# Side-chain swaps in a minibinder against a Burkholderia DUF1804 protein

## The starting design

The starting design is a 93-residue helical minibinder that lays its first and third helices against a DUF1804 family protein from the Burkholderia cepacia complex. All structures and changes in binding described here are computed predictions, unconfirmed by experiment.

Target sequence: MSKSHATRTVVRNAVIRGQTLKDAATRAGVDYSTARRWRIEAAKQGDDWYRIRQLASVSPSEIGASQQAILKRAVDAYEATLNEIIEDRTMPPIQRAEALAALIHKLGALQVPIRPRKT

Starting binder sequence: EEEEEEELEIYLEQIYDDMKELLEDGLKNAEEEVEEDGDDEELKEIIKLLKGKLKVLKKAEKARFKKDPEDFLDFVIDFIADTIDVLKYYYNQ

The predicted pose of the binder on its target:
Amino acid sequence: MSKSHATRTVVRNAVIRGQTLKDAATRAGVDYSTARRWRIEAAKQGDDWYRIRQLASVSPSEIGASQQAILKRAVDAYEATLNEIIEDRTMPPIQRAEALAALIHKLGALQVPIRPRKT
Amino acid sequence: EEEEEEELEIYLEQIYDDMKELLEDGLKNAEEEVEEDGDDEELKEIIKLLKGKLKVLKKAEKARFKKDPEDFLDFVIDFIADTIDVLKYYYNQ
Repeated sequence: MSKSHATRTVVRNAVIRGQTLKDAATRAGVDYSTARRWRIEAAKQGDDWYRIRQLASVSPSEIGASQQAILKRAVDAYEATLNEIIEDRTMPPIQRAEALAALIHKLGALQVPIRPRKT
Repeated sequence: EEEEEEELEIYLEQIYDDMKELLEDGLKNAEEEVEEDGDDEELKEIIKLLKGKLKVLKKAEKARFKKDPEDFLDFVIDFIADTIDVLKYYYNQ
């Protein structure tokens, strides 16, 4: 087994255990772009590291899974609201501004880091 | 009618302040991460996007949202859509 294959397995297992792809790559001495390519290629072959991590985290980290599910629901709801604003051609400018102001405020209140979490 | 125009301007100012804070905080966080990992091409593209949006926002403060509130609101819509896409990337990793 080649050295790069062994390194790929190390990155894979670290991601599955809950490390960010960036942290797993850094600890393994691999560029993030290389690790991202590996993750995407693996996913195309049915080895979806993020799905495996999600399934593995149901038992040991219920709080982490709940927060991600809550975040996903909030973002999906905000996207739906944005689409309603875009599609409503009768919305007066003041109502549109009010709705957009509320969306921006809600996005700021999510308190989610824009970058992957470090571990 | 005059009250509606004043209320609209208050919302536009609030939007400007909140977007500026989001962009500045996001840019600070992304730039700190690039210092730790200089080979992250996706993060470099995000920094470029955020810098561009901040430049347009600062230029729009005086000219765009007072002269053409609808054009400013279109920029806001694009900003929110891009922010949502970034968040989806984050939680789908």

The binder's first helix runs along the target from Pro93 to Gly108, making contact through Glu7, Leu8, Tyr11, Ile15, Met19 and Leu22. On its third helix, Leu73, Val76, Ile77 and Ile80 cover a hydrophobic patch around target Leu82, Leu100 and Ile104. Farther along, binder Lys88 forms a salt bridge with target Glu79, and binder Tyr91 rests on target Leu71, Lys72 and Val75.

Each candidate carries one swap in the binder and is compared with the working design, the best so far. A swap is carried forward only if it improves the modelled interface.

## Ile84→Tyr

Ile84, on the binder's third helix, packs against target Glu79. With tyrosine here, the modelled interface deteriorates sharply. No reliable pose emerges, so new contacts cannot be described, but the ring may be too bulky to fit between the helices.

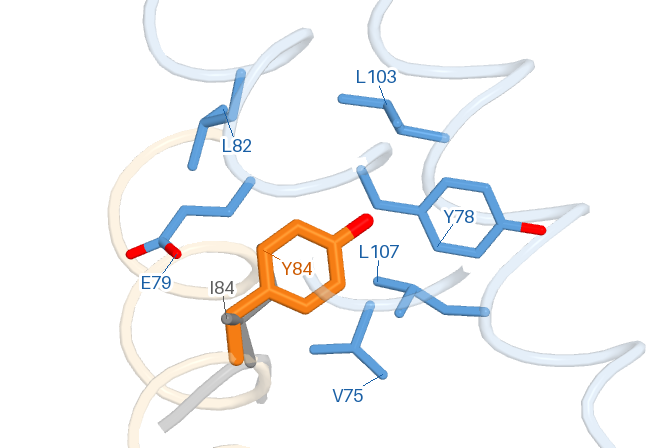
Ile84→Tyr is overlaid on the earlier pose near target Tyr78, Glu79 and Leu82, with the old side chain gray, the new one orange and target residues blue. Dashes in these pictures mark polar contacts in a single prediction; the description keeps to bonds found in a majority of the models.

## Tyr89→Trp

Tyr89, also on the third helix, has no consistent contact with the target. Tryptophan leaves the modelled interface about as good as before. The larger ring reaches target Pro116, but the binder shifts and its Ile80 leaves target Leu100, so gains and losses may cancel.

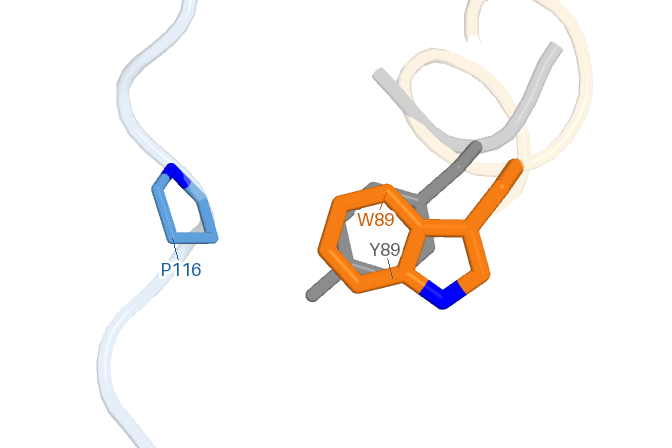
Tyr89→Trp is shown with target Pro116.

## Glu33→Asp

Glu33, on the first helix, grazes target Arg115 and Pro116. Shortening it to aspartate makes little difference to the modelled interface. In a shifted pose, Asp33 packs against Arg115 and forms a salt bridge with it. Such pairs often add little when water competes for both charges.

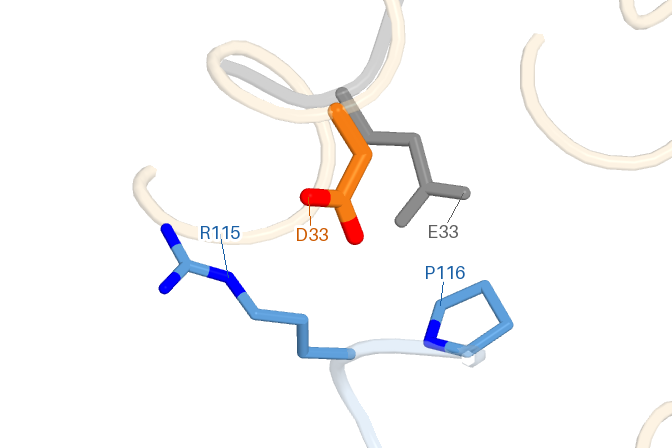
Glu33→Asp is shown with target Arg115 and Pro116.

## Asp40→Glu

Asp40 sits in a binder loop, without lasting target contact. The modelled interface holds level with glutamate. The pose moves, but the longer side chain keeps the same charge and still finds no partner.

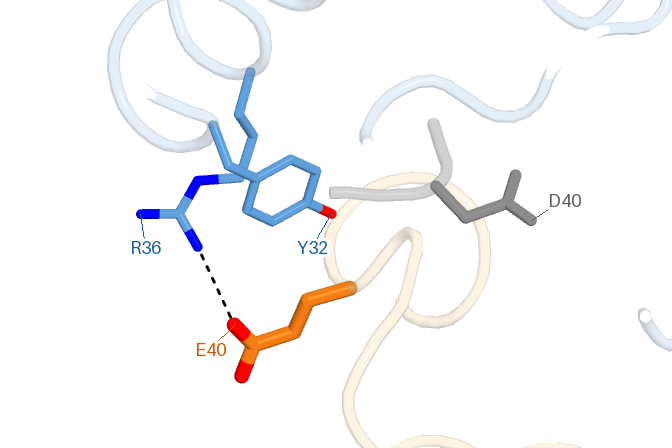
Asp40→Glu is shown with target Tyr32 and Arg36.

## Tyr90→Asn

Near the end of the third helix, Tyr90 only brushes target Ile114. Asparagine brings no appreciable change in the modelled interface. It skims target Arg115 in a shifted pose, while binder Tyr89 reaches target Arg117. The ring at position 90 apparently contributes little at this stage.

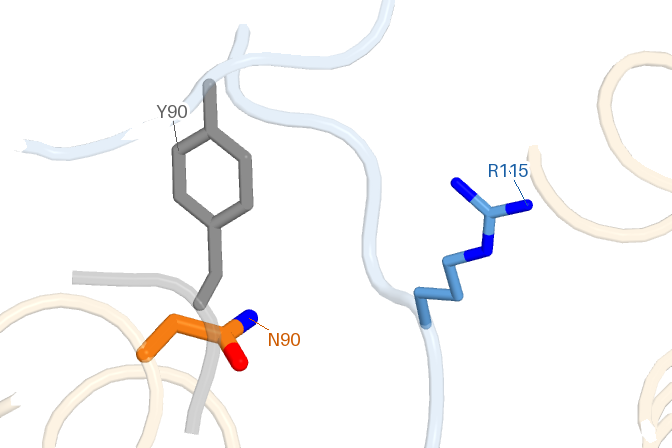
Tyr90→Asn is shown with target Arg115.

## Ile77→Val

Ile77, on the third helix, nestles against target Leu82, Ile86 and Leu100. When it becomes valine, the modelled interface is essentially unchanged. Valine retains these partners despite a shift in pose, suggesting that a slightly smaller branched hydrophobe is enough.

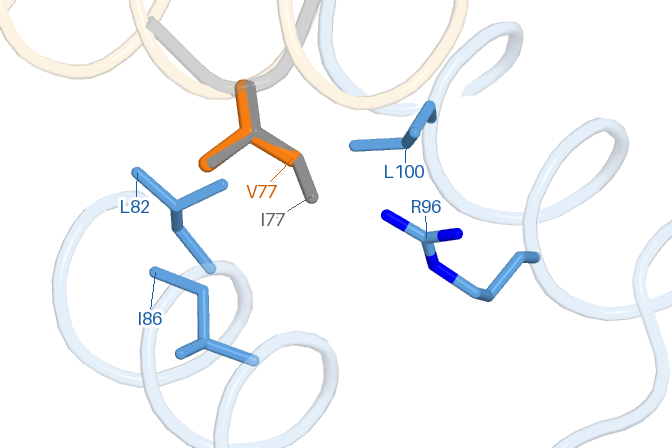
Ile77→Val is shown with target Leu82, Ile86 and Leu100.

## Met19→His

Met19 extends from the first helix onto target Ile104. Histidine makes the modelled interface deteriorate severely. It scarcely reaches Ile104, the binder moves, and binder Leu22 loses target Gly108. A rigid, polar ring is probably a poor substitute for a flexible, nonpolar chain here.

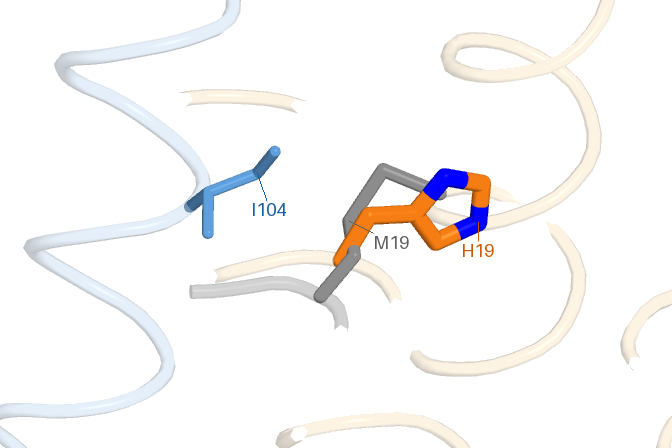
Met19→His is shown with target Ile104.

## Glu36→Gln

Glu36, late in the first helix, has no regular partner on the target. With glutamine, the modelled interface neither improves nor deteriorates noticeably. Gln36 meets target Tyr50, and the altered pose pairs binder Asp40 with target Arg115, but these peripheral contacts seem to count for little.

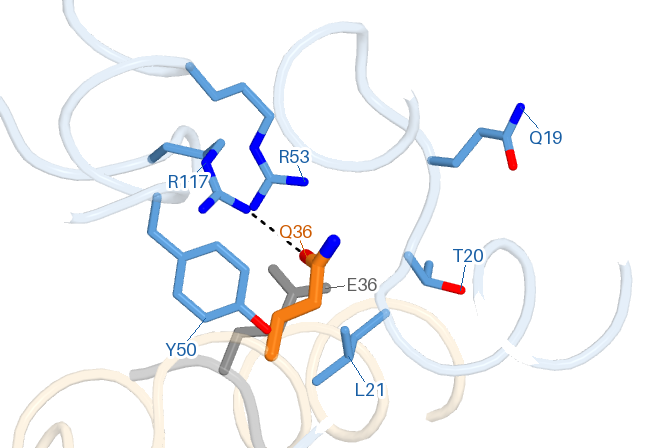
Glu36→Gln is shown with target Tyr50, Arg53 and Arg117.

## Tyr11→Lys

Tyr11, on the first helix, lies across target Ile94, Ala97 and Glu98. The swap to lysine leaves the modelled interface on a par with the working design's. Lysine keeps Ile94 and Ala97, and in the shifted pose binder Asp18 hydrogen-bonds to target His105. Lysine's long hydrocarbon stem may stand in for the ring.

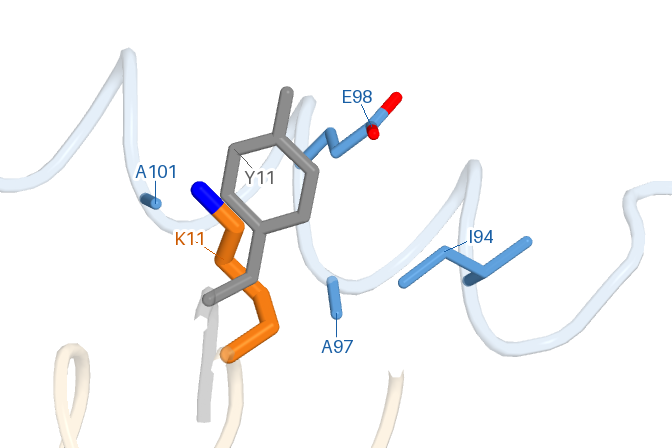
Tyr11→Lys is shown with target Ile94, Ala97 and Glu98.

## Asp18→Ile

Asp18, on the same helix, makes only glancing contact with target Ile104 and His105. With isoleucine, the modelled interface improves, and this candidate becomes the working design.

Ile18 packs against both residues. The binder resettles, bringing its Ile15 onto target Leu100 and its Phe79 onto Ile104, while its Ile15 and Val76 leave Ile104. The likely benefit is that a hydrophobic side chain now covers a nonpolar surface where a charge would be costly to bury.

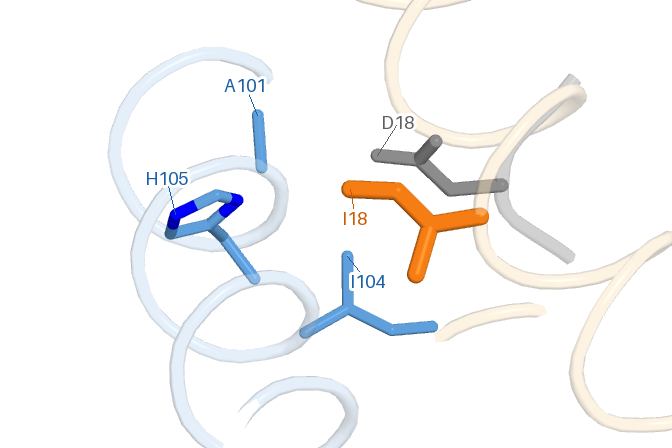
Asp18→Ile is shown with target Ala101, Ile104 and His105.

## Ile77→Pro

Binder Ile77 still touches target Leu82, Ile86 and Leu100. Here proline causes the modelled interface to deteriorate greatly. It keeps Ile86 and Leu100 but loses Leu82. Unlike valine, proline cannot donate a backbone hydrogen bond, so it probably strains the helix as well as thinning the packing.

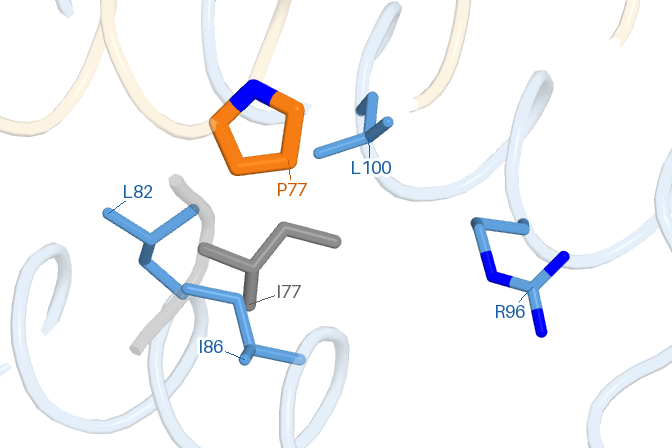
Ile77→Pro is shown with target Leu82, Ile86 and Leu100.

## Val86→Ala

Val86, on the third helix, lightly touches target Arg115. The modelled interface improves with alanine, and the swap joins Ile18 in the working design.

Ala86 itself only skims target Arg115 and Arg117. However, binder Asn29 now packs on target Pro113 and hydrogen-bonds to Arg115, and binder Leu49 meets target Pro116. The smaller side chain may let the target's C-terminal tail settle against the binder.

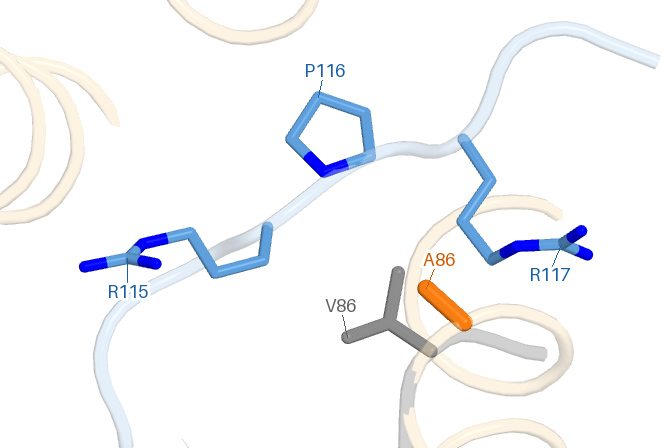
Val86→Ala is shown with target Arg115, Pro116 and Arg117.

## Tyr11→Pro

Binder Tyr11 covers target Ile94, Ala97 and Glu98, and now also hydrogen-bonds to Glu98. On changing it to proline, the modelled interface deteriorates. Ile94 and the hydrogen bond are lost. Since lysine is tolerated, the likelier causes are proline's short reach and its disturbance of the helix, more than the missing ring.

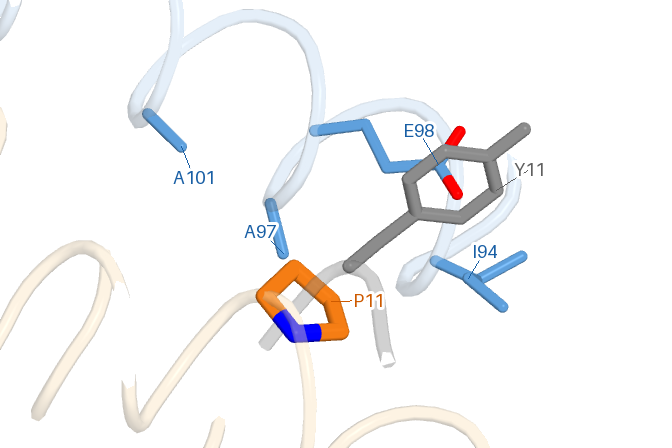
Tyr11→Pro is shown with target Ile94, Ala97 and Glu98.

## Tyr91→Leu

At the tip of the third helix, Tyr91 packs on target Gln68, Leu71, Lys72 and Val75, with a hydrogen bond to Asp76 and a backbone hydrogen bond to Gln68. Leucine improves the modelled interface and is carried forward with Ile18 and Ala86.

Leu91 retains only the backbone bond and the packing on Leu71 and Lys72. The contacts do not explain the gain, though leucine may sit more comfortably at the helix end.

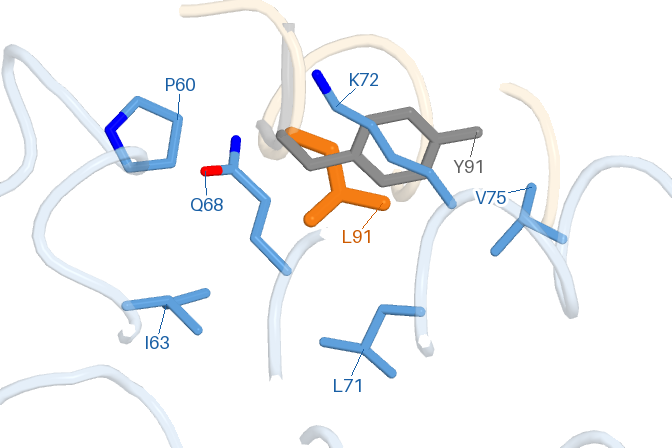
Tyr91→Leu is shown with target Gln68, Leu71, Lys72 and Val75.

## Met19→Phe

Binder Met19 continues to rest on target Ile104. The modelled interface deteriorates markedly with phenylalanine. The ring still packs on Ile104, but the pose shifts, separating binder Ile15 from target Leu100 and binder Asn29 from the tail. Both polar and nonpolar rings fare badly here, which suggests that methionine's slender, flexible shape matters.

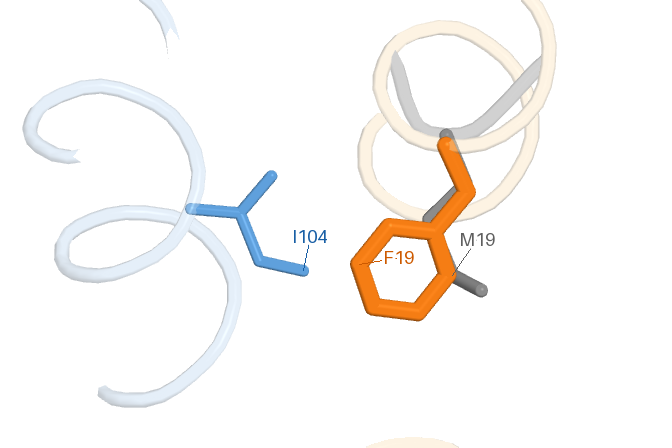
Met19→Phe is shown with target Ile104.

## Leu87→Ser

Leu87, on the third helix, bridges target Val75 and Val112. With serine, the modelled interface deteriorates. Only the Val75 contact remains, and binder Asn29 and Lys53 lose their packing on the tail. A small polar group probably cannot span the two hydrophobic partners.

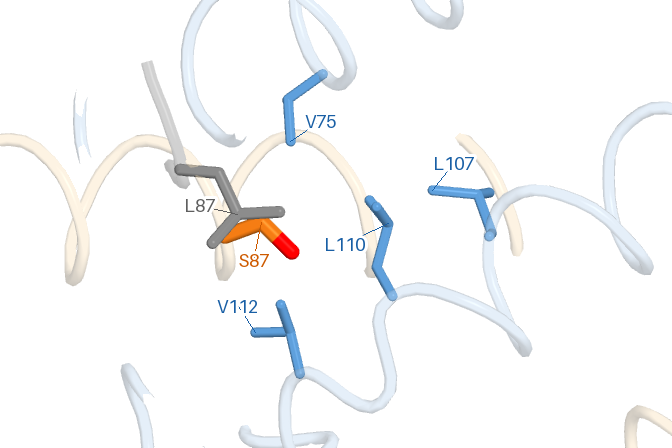
Leu87→Ser is shown with target Val75 and Val112.

## Phe79→Leu

Phe79, on the binder's third helix, leans on target Ile104. Replacing it with leucine makes the modelled interface deteriorate steeply. Leu79 holds no lasting target contact, the pose changes, and binder Asn29 and Leu50 lose contacts with the tail. The ring's reach appears necessary, and it may also brace the binder's own helices.

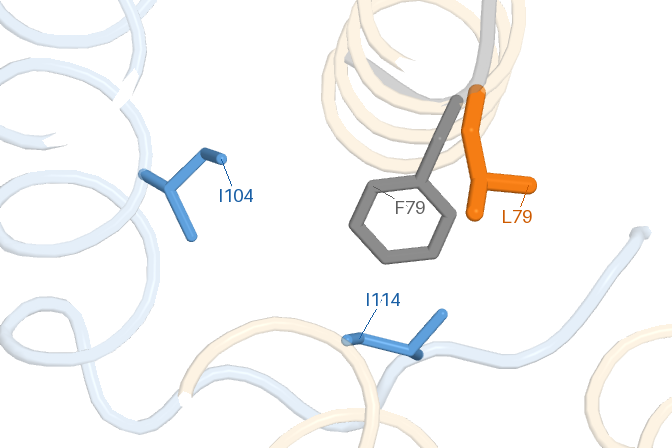
Phe79→Leu is shown with target Ile104 and Ile114.

## Asp37→Asn

At the end of the first helix, Asp37 just brushes target Tyr50. The modelled interface deteriorates when it becomes asparagine. That light contact disappears, as does the packing of binder Tyr90 on target Arg117. One possible cause is the loss of negative charge near an arginine-rich part of the target.

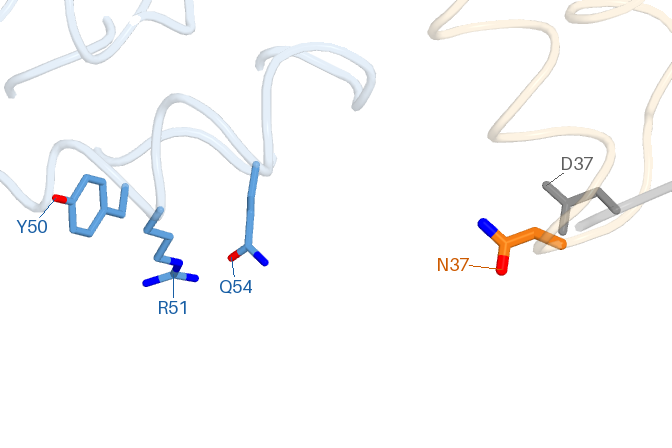
Asp37→Asn is shown with target Tyr50, Arg51 and Gln54.

## Asp40→Ala

Binder Asp40 still has no settled target contact in its loop. With alanine, the modelled interface deteriorates. Alanine has no partner either, and binder Asn29 loses target Pro113 and Arg115. Direct contacts at position 40 offer no explanation, but the tolerance of glutamate suggests a role for negative charge.

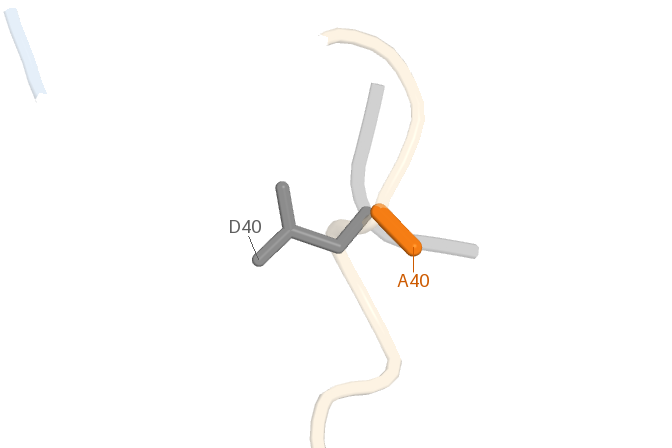
Asp40→Ala is shown with no target residue near enough to be drawn.

## The resulting design

The best design overall is Asp18→Ile + Val86→Ala + Tyr91→Leu. Its modelled interface is greatly improved over the start and is predicted with confidence.

Final binder sequence: EEEEEEELEIYLEQIYDIMKELLEDGLKNAEEEVEEDGDDEELKEIIKLLKGKLKVLKKAEKARFKKDPEDFLDFVIDFIADTIDALKYYLNQ

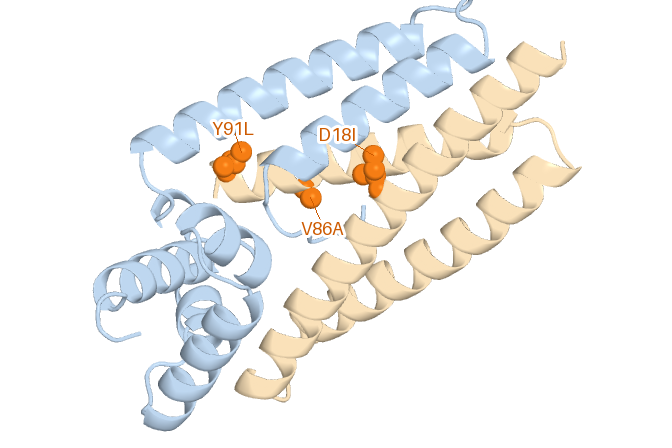
The final complex shows the target in pale blue and the binder in pale orange, with side chains that differ from the start as orange spheres.

## What the target wants from a binder

The predictions favor hydrophobic cover around target Leu100 and Ile104. On the binder, that means isoleucine at 18, flexible methionine at 19, phenylalanine at 79, and isoleucine or valine at 77. Binder Ile15, Leu73, Val76 and Ile80 complete this patch, though they are untested. Position 11 accepts tyrosine or lysine, both long enough to reach target Ile94.

Along the target helix from Leu71 to Glu79, the models prefer aliphatic side chains: isoleucine at binder position 84 and leucine at 87 and 91. The target's basic tail seems best served by a small residue at binder position 86, with binder Asn29, Glu33 and the second helix holding it in the final model. Acidic residues are favored at binder positions 37 and 40, despite their scant direct contact.

The predictions argue against proline at binder positions 11 and 77, rings at 19 and 84, smaller side chains at 79 and 87, and loss of charge at 37 or 40. An extra peripheral contact alone is no reason to expect tighter binding.